# Fitting a nanobody to a PqqD family protein

How can a binder cover an oily patch of protein when charged groups lie all around it? The site here, on a PqqD family protein from Candidatus Methanodesulfokores washburnensis, posed that problem. Its strands and short loops set aromatic and aliphatic side chains among several acids and an arginine. A partner had to bury the nonpolar surface without cutting polar groups off from both water and hydrogen bonds.

The binder was a nanobody (VHH) of 124 residues, with three binding loops called CDR1, CDR2 and CDR3. Every structure and outcome below came from computer prediction, and none was measured at the bench.

Target sequence: MMRVKPKLREDHMQDALYIFDEETGYIFELNSTAALIWDMIKEGLSEEEIFKKLREIFGEDDSKIMSDLDNFIRKLLEYHLITKE

Starting nanobody: DVQLVESGGGLVHPGGSLRLSCAASGRTSSILAMGWFRQAPGKDREFVAAIVLKVSITYYADSVQGRFTISRDNDKNSVYLQMNSLKPEDTAVYYCAAQLRPSRLNDPSAYRYWGRGTQVTVSS

Predicted complex (target, then binder):
Amino acid sequence: MMRVKPKLREDHMQDALYIFDEETGYIFELNSTAALIWDMIKEGLSEEEIFKKLREIFGEDDSKIMSDLDNFIRKLLEYHLITKE
Amino acid sequence: DVQLVESGGGLVHPGGSLRLSCAASGRTSSILAMGWFRQAPGKDREFVAAIVLKVSITYYADSVQGRFTISRDNDKNSVYLQMNSLKPEDTAVYYCAAQLRPSRLNDPSAYRYWGRGTQVTVSS
């Protein structure tokens, strides 16, 4: 369903994941929650599957988790870091 | 409140090498990335190389890929540009710059602080 852009460079520093897109020259900083979502997308999980895992981890209400997840995915699409098929 | 000081420029024959240094001082903990830009007479300032200090991601302009190497000093907020196989086209003033927030590494408008530059001249 969702796929990460190929050939991105990634590296970790403590609480953050850095993603560098050599094509655009853009560097991105993802906090620990965003990095977790990113890894689940790379593993091939659907948005619904990611939502369920986030609910298990954080225990927040469904609407807040769904809103935060949707907003983050929209940003990844805007910056062309992922594609949605 | 970041100050950048370049050094290591000079005159060299084609095929030669130079090593540029950039020392950062002040509030250096806020620096995300440091980069090198250059400007030849009558041309726009162009990107040369950048390094993301926290994770050591490096990035190069196509024109210098394989010839130039950017690196950093673990103990100081200093970066270096090793320039090998120099060509007359590399003649320029080289500027060190610092970027504080995630953005484009190759865009000079993304860099908040700039050094005064160091001249590199490659002449036969």
């Amino acid at each position: 369903m969702m796929r990460v852009k190929p050939k991105l460079r990634e590296d970790h520093m403590q609480d953050a994941l850095y993603i560098f897109d050599e094509e655009t020259g853009y560097i991105f900083e993802l906090n620990s929650t965003a990095a977790l979502i990113w890894d689940m997308i790379k593993e091939g999980l659907s948005e619904e599957e990611i939502f369920k895992k986030l609910r298990e981890i954080f225990g927040e209400d469904d609407s807040k988790i769904m809103s935060d997840l949707d907003n983050f995915i929209r940003k990844l699409l805007e910056y062309h870091l992922i594609t949605k098929e | 409140d970041v100050q950048l000081v370049e050094s290591g420029g000079g005159l060299v024959h084609p095929g030669g090498s130079l090593r540029l240094s950039c020392a950062a001082s002040g509030r250096t903990s806020s620096i995300l990335a440091m980069g090198w830009f250059r400007q030849a007479p009558g041309k726009d300032r162009e990107f040369v190389a950048a390094i993301v200090l926290k994770v050591s991601i490096t990035y190069y302009a196509d024109s210098v890929q394989g010839r130039f190497t950017i690196s950093r000093d673990n103990d100081k907020n200093s970066v270096y540009l090793q320039m090998n196989s120099l060509k007359p086209e590399d003649t320029a003033v080289y500027y060190c710059a610092a970027q504080l927030r995630p953005s484009r590494l190759n865009d000079p408008s993304a860099y908040r602080y700039w050094g005064r530059g160091t001249q590199v001249t490659v002449s036969s």

Residues are numbered sequentially along each chain, without an antibody numbering scheme. All swaps were in the nanobody, and each design was built on the running best and compared with it.

## Design 1: M34V

The binder's M34, in CDR1, made no lasting contact with the target. Swapping it for valine was computed to be favorable, and this design became the running best.

V34 had no steady contact either, so the interface did not explain the gain. A shorter, branched side chain may have supported the loop differently from within the nanobody.

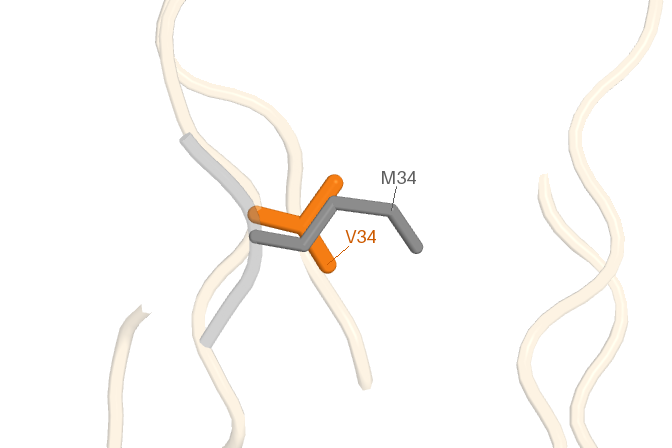
The M34V swap, with no target residue near enough to draw; close-ups show the old side chain in gray, the new one in orange and target residues in blue. Each close-up shows one of several predicted models, with close polar atoms joined by dashes; the discussion ignores those that don't recur across predictions.

## Design 2: K54W and P102W

Tryptophan replaced both K54 in CDR2, which lay against the target's M13, and P102 in CDR3, which rested on the target's I27. The design scored far below the running best and was dropped.

The prediction could not place the binder with confidence, leaving no new contacts to read. The large rings may have crowded the interface, but neither swap could be blamed individually.

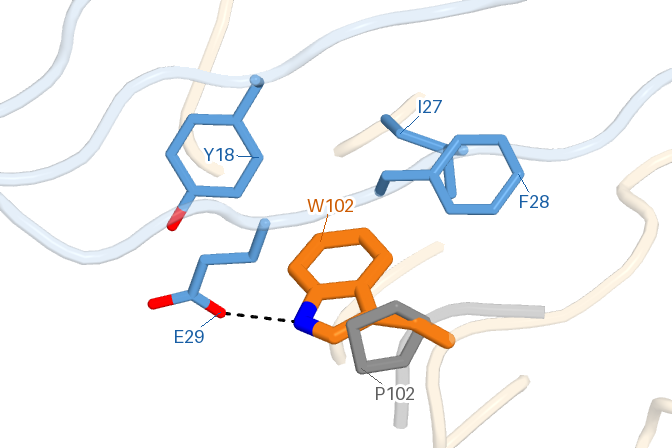
P102W, drawn with the target's Y18, I27, F28 and E29.

## Design 3: P102D

The binder's P102, next to the target's I27, became aspartate. This was predicted to be harmless but no improvement, so proline stayed.

D102 lay against the target's F28 and hydrogen-bonded to the backbone of E29, while also coming close to that glutamate's negative charge. Elsewhere, the binder's Y59 lost its packing against the target's E22. The new bond may have been offset by these costs.

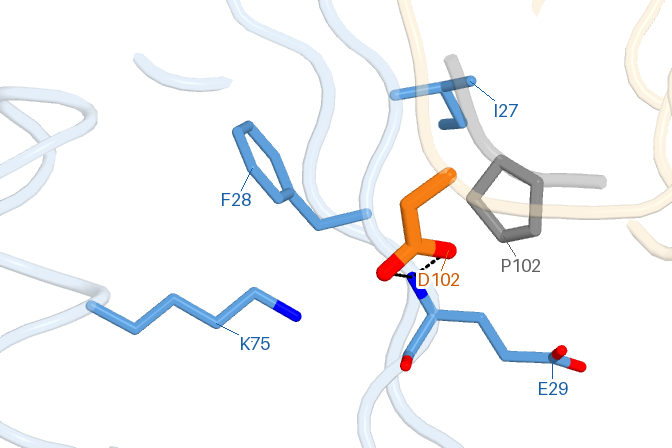
P102D beside target residues I27, F28, E29 and K75.

## Design 4: K54R

Arginine replaced the CDR2 lysine that leaned on the target's M13. The design scored level with the running best and was not kept.

R54 leaned on M13 as well. Both residues carry a positive charge on a long carbon stem, which probably let them do the same job here.

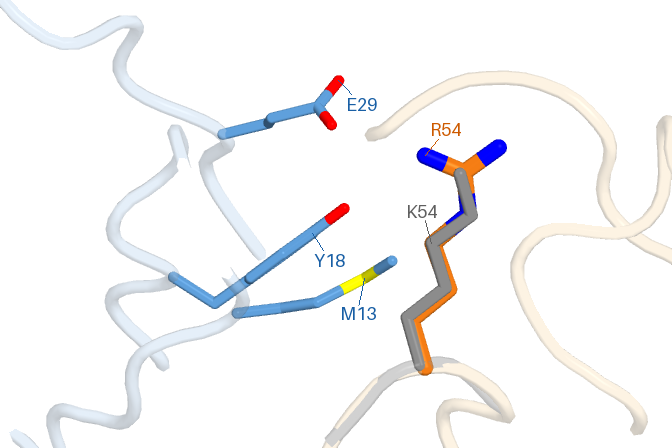
K54R with the target's M13, Y18 and E29.

## Design 5: Y59F

In CDR2, Y59 covered the target's F20, E22 and G25 and hydrogen-bonded to the backbone of E22. Swapping it for phenylalanine, which lacks the hydroxyl, was computed to be neutral. The running best retained tyrosine.

F59 covered the same residues without the hydrogen bond, suggesting that the hydroxyl contributed little overall. A polar group must give up water to bond across an interface, so its net benefit can be small.

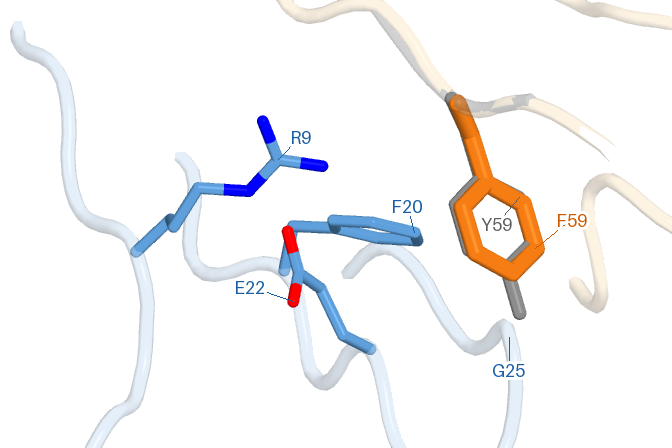
Y59F among target residues R9, F20, E22 and G25.

## Design 6: R104N and L105Q

Neighboring CDR3 residues became amides, asparagine at 104 and glutamine at 105. R104 had hydrogen-bonded to the backbone of the target's T24 and lain along G25 and Y26. L105 had nestled against the target's F20 and I27, with a backbone-to-backbone hydrogen bond to G25. The pair was predicted to be very harmful and was discarded.

No reliable binding arrangement emerged. Asparagine lacks arginine's reach, and glutamine would bring a polar group to an oily surface. Either change, or both, could have been responsible.

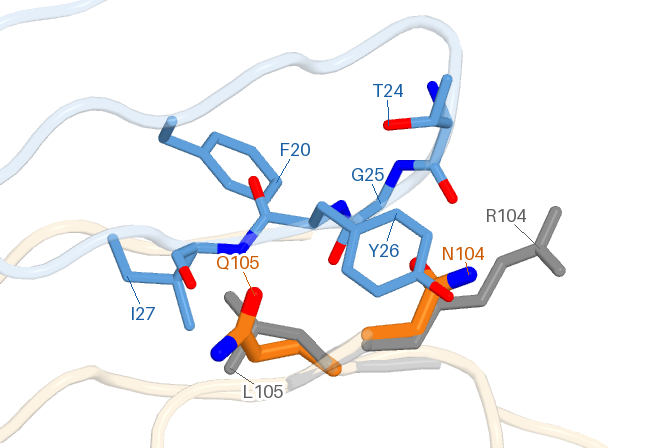
L105Q and R104N laid onto the earlier design's pose, with the target's F20, T24, G25, Y26 and I27.

## Design 7: K54R and Q99M

Arginine again replaced K54, which touched the target's M13, while methionine replaced Q99, a CDR3 residue that only grazed the target's I27. Together they scored above the running best, and both joined M34V in the designs that followed.

R54 brushed the target's M13 and Y18, and M99 still only grazed I27. Because K54R alone had been neutral on the same background, the gain pointed to Q99M or to the combination. Methionine may have suited the nonpolar surroundings better, although such faint contacts offered little explanation.

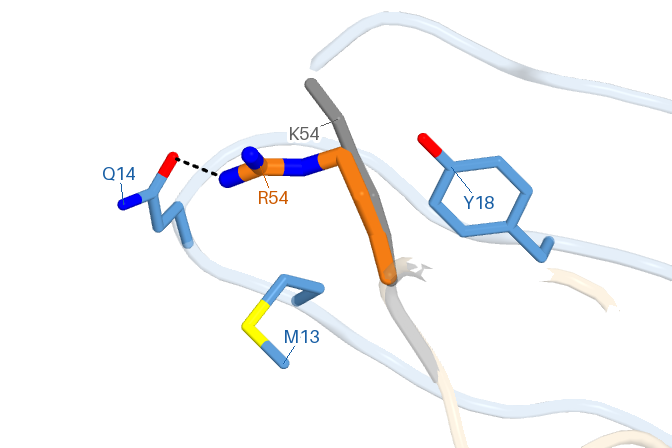
K54R near the target's M13, Q14 and Y18.

## Design 8: Y59S

Serine replaced the binder's Y59, whose ring spanned the target's F20, E22 and G25 and whose hydroxyl reached the E22 backbone. The swap was computed to be unfavorable and was left behind.

S59 touched only the target's F20. Since phenylalanine had done without the hydrogen bond, the likelier cost was the surface that the ring had covered.

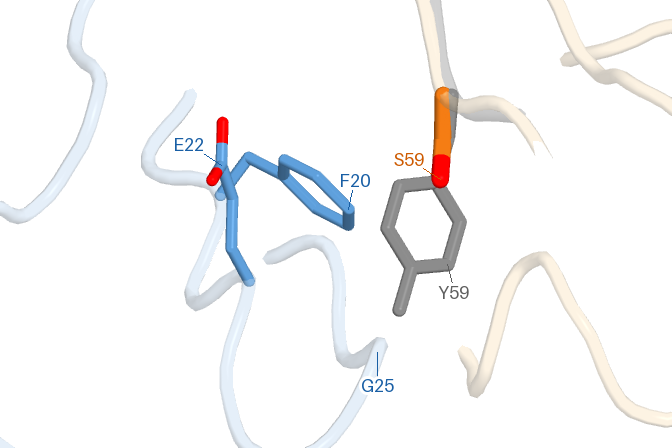
Y59S with target residues F20, E22 and G25.

## Design 9: S56Y

S56 in CDR2, which hydrogen-bonded through its backbone to the target's D11, became tyrosine. The design scored about even with the running best, which stayed as it was.

Y56 made the same bond and added no contact. A backbone interaction can survive a large change of side chain, and the ring apparently found nothing useful to do.

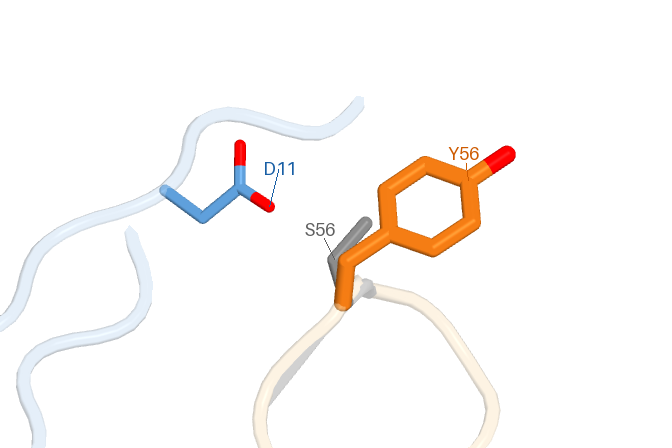
S56Y and the target's D11.

## Design 10: Y59N

This design put asparagine in place of Y59, the binder's contact with the target's F20, E22 and G25 and its link to the E22 backbone. It scored below the running best and was set aside.

Like serine, N59 reached only the target's F20. The binder's I57 gained a contact with the target's I27, but this evidently did not compensate. Taken together, the swaps at 59 suggested that a broad ring mattered more than the ability to hydrogen-bond.

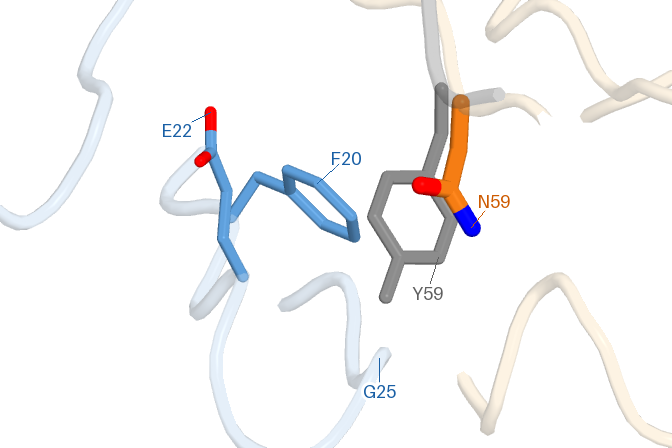
Y59N beside the target's F20, E22 and G25.

## Design 11: T58V

The backbone of T58, in CDR2, hydrogen-bonded to the target's R9. Valine, similar in shape but without a hydroxyl, was predicted to be harmless there. It brought no gain and was not adopted.

V58 preserved the bond to R9, as might be expected for an interaction that never used the side chain.

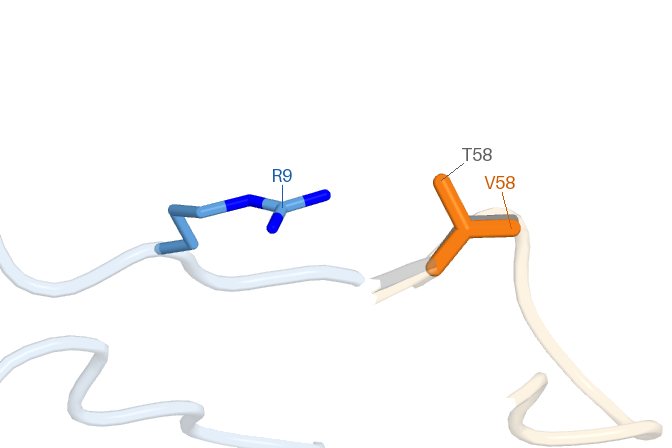
T58V with the target's R9.

## Design 12: L105F

Phenylalanine replaced the CDR3 leucine that sat against the target's F20 and I27 and paired its backbone with G25. This single swap was computed to be strongly unfavorable, so leucine remained.

The complex no longer had a trustworthy predicted structure. Both side chains are hydrophobic, which suggested a problem of size or shape. A rigid ring may not have fitted where leucine did while leaving the backbone close enough to pair.

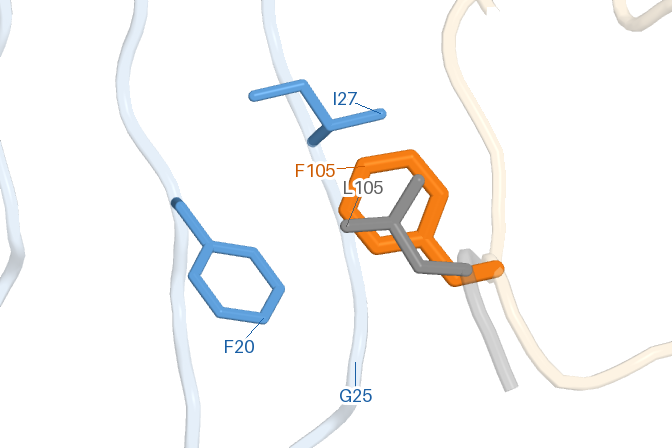
L105F with target residues F20, G25 and I27.

## Design 13: L32I and P102M

L32 in CDR1, which rested on the target's Y18, became isoleucine. P102 in CDR3, now only lightly touching the target's I27, F28 and E29, became methionine. The design scored far below the running best, and neither swap was kept.

I32 had no steady contact, whereas M102 reached the target's Y18, I27 and E29. The altered branching at 32 may have cost useful packing, or methionine may have intruded near Y18 and unsettled the loops. The paired swap could not distinguish these explanations.

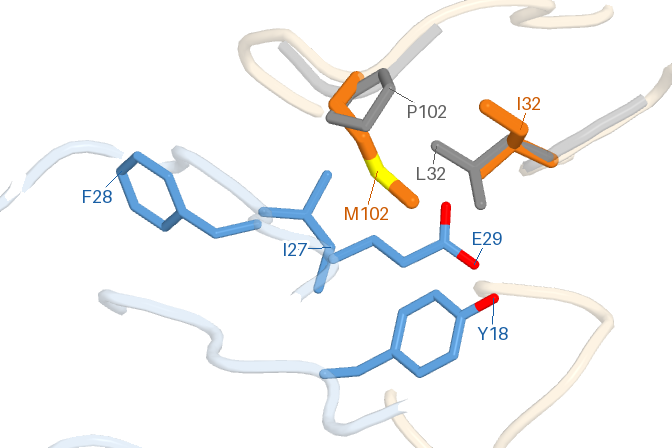
P102M and L32I with the target's Y18, I27, F28 and E29.

## Design 14: T58Y and P102V

Tyrosine replaced T58, whose backbone bonded to the target's R9, and valine replaced P102, which skimmed the target's I27, F28 and E29. The combination was predicted to be very harmful and went no further.

Y58 kept the backbone bond, and V102 lay against the target's I27 and E29, so the contacts did not explain the drop. Every design with a larger nonpolar residue at 102 had fared badly, but each had carried a second swap.

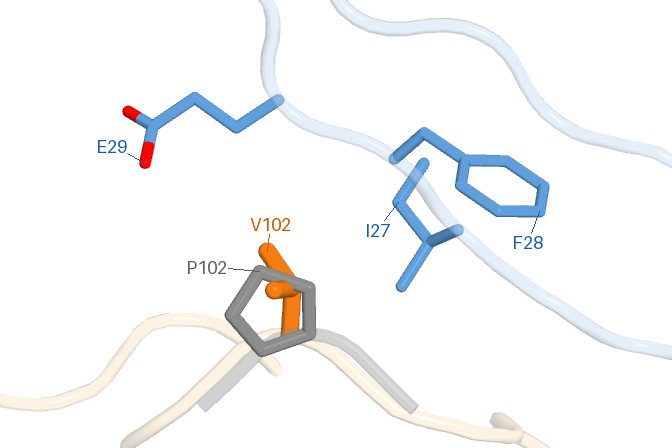
P102V beside target residues I27, F28 and E29.

## Design 15: T58S and R104I

Here T58, bonded through its backbone to the target's R9, became serine. R104, which lay along the target's G25 and Y26 and bonded to the T24 backbone, became isoleucine. These swaps were computed to be unfavorable together, leaving the running best unchanged.

S58 kept its bond. I104 still touched the target's G25 and Y26 but lost the link to T24, which a hydrocarbon side chain cannot supply. That loss was a plausible cause, although T58S was never tested alone.

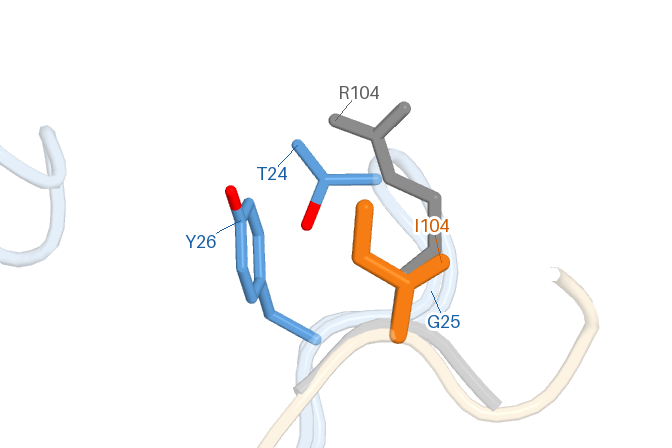
R104I with the target's T24, G25 and Y26.

## Design 16: P102D

Aspartate again replaced P102 and its light contacts with the target's I27, F28 and E29, this time in a binder carrying R54 and M99. The swap was predicted to be helpful, and the design became the running best.

As in design 3, D102 touched the target's F28 and bonded to the E29 backbone despite the nearby like charge. It now also lay against E29. Over in CDR2, the binder's R54 gained a salt bridge to the target's D15 and a hydrogen bond to Y18, while the binder's S56 lost its backbone bond to D11. The aspartate may have settled the binder into a position that arginine could exploit, which would explain why the same swap had been neutral earlier.

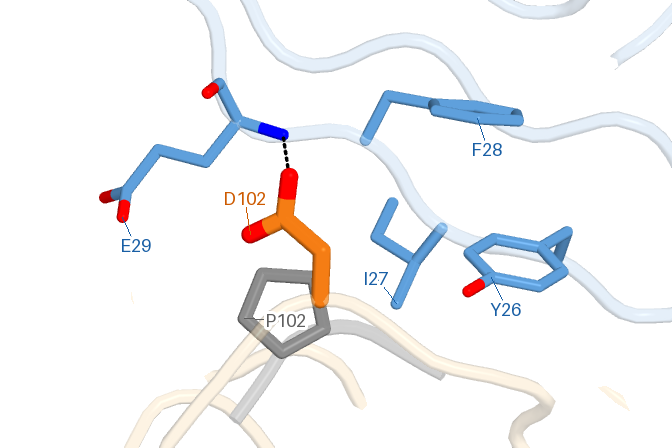
P102D among the target's Y26, I27, F28 and E29.

## Design 17: R112D

R112 in CDR3 had no persistent contact with the target. Reversing its charge with aspartate was computed to be neutral, and the swap was not retained.

D112 also stayed clear of the target. The binder's V52 lost contact with the target's Y18, and R54 with M13, without an evident net cost.

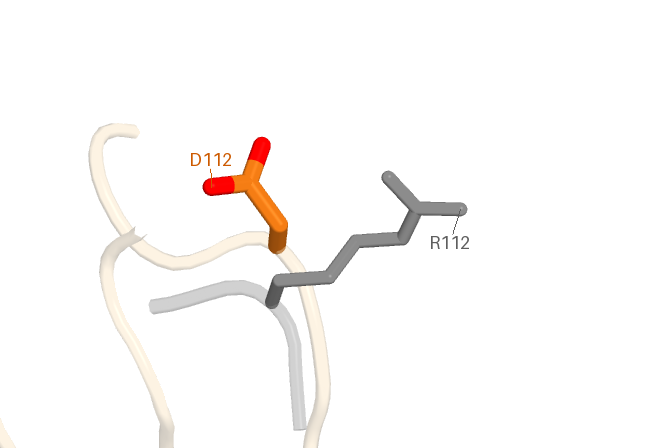
R112D, with no target residue close enough to draw.

## Design 18: S29F

Phenylalanine replaced S29, a CDR1 residue with no stable target contact. The design scored much the same as the running best, so serine stayed.

F29 found no steady partner, and its ring presumably added no buried surface to the interface.

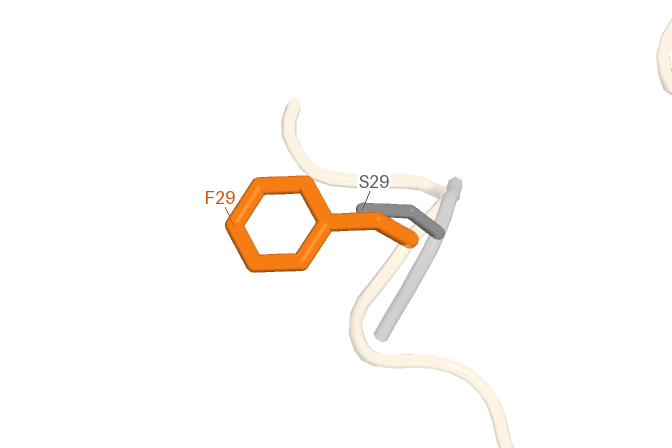
S29F, with no target residue within drawing range.

## Design 19: S109E

The CDR3 residue S109, which made no regular contact with the target, became glutamate. The swap was predicted to be harmless but brought no benefit and was not kept.

E109 likewise did not engage the target, and its charge was probably too far away to matter.

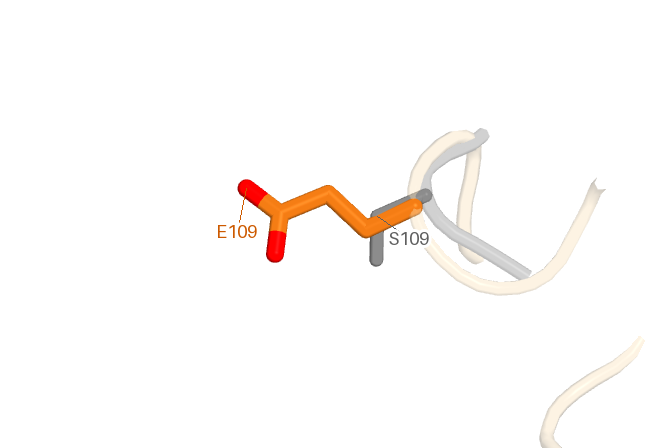
S109E, with no target residue nearby to show.

## What this target wants from a binder

The overall best was design 16, carrying M34V, K54R, Q99M and P102D. It scored far above the starting nanobody and had a confidently predicted interface.

Final nanobody: DVQLVESGGGLVHPGGSLRLSCAASGRTSSILAVGWFRQAPGKDREFVAAIVLRVSITYYADSVQGRFTISRDNDKNSVYLQMNSLKPEDTAVYYCAAMLRDSRLNDPSAYRYWGRGTQVTVSS

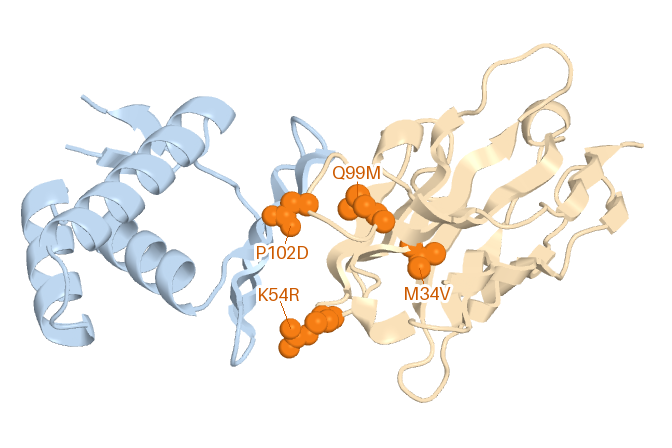
The whole final complex, with the target in pale blue, the binder in pale orange and side chains that differ from the start as orange spheres.

The predictions favored a closely fitted hydrophobic center. The binder's L105 sat against the target's F20 and I27, flanked by backbone pairing from S103 to the target's I27 and from L105 to its G25. Binder position 59 needed an aromatic ring over the target's F20 and G25, with the hydroxyl optional. The binder's L32, V52, V55 and I57 added nonpolar cover around the target's Y18, F20 and I27, though none was varied alone.

Around that center, the favored design placed polar side chains where they had partners: R104 with the target's T24 backbone, R54 with its D15 and Y18, and D102 with its E29 backbone. Aspartate at 102 helped only once R54 and M99 were present. V34 and M99 were also worth keeping, for reasons the contacts left unclear.

The predictions argued most clearly against phenylalanine at binder position 105 and small polar residues at 59. Paired swaps gave less certain warnings against losing R104 or L32, making 105 polar, or putting larger nonpolar residues at 102. The single swaps tried at 29, 56, 58, 109 and 112, where side chains had no steady hold on the target, offered no predicted gain.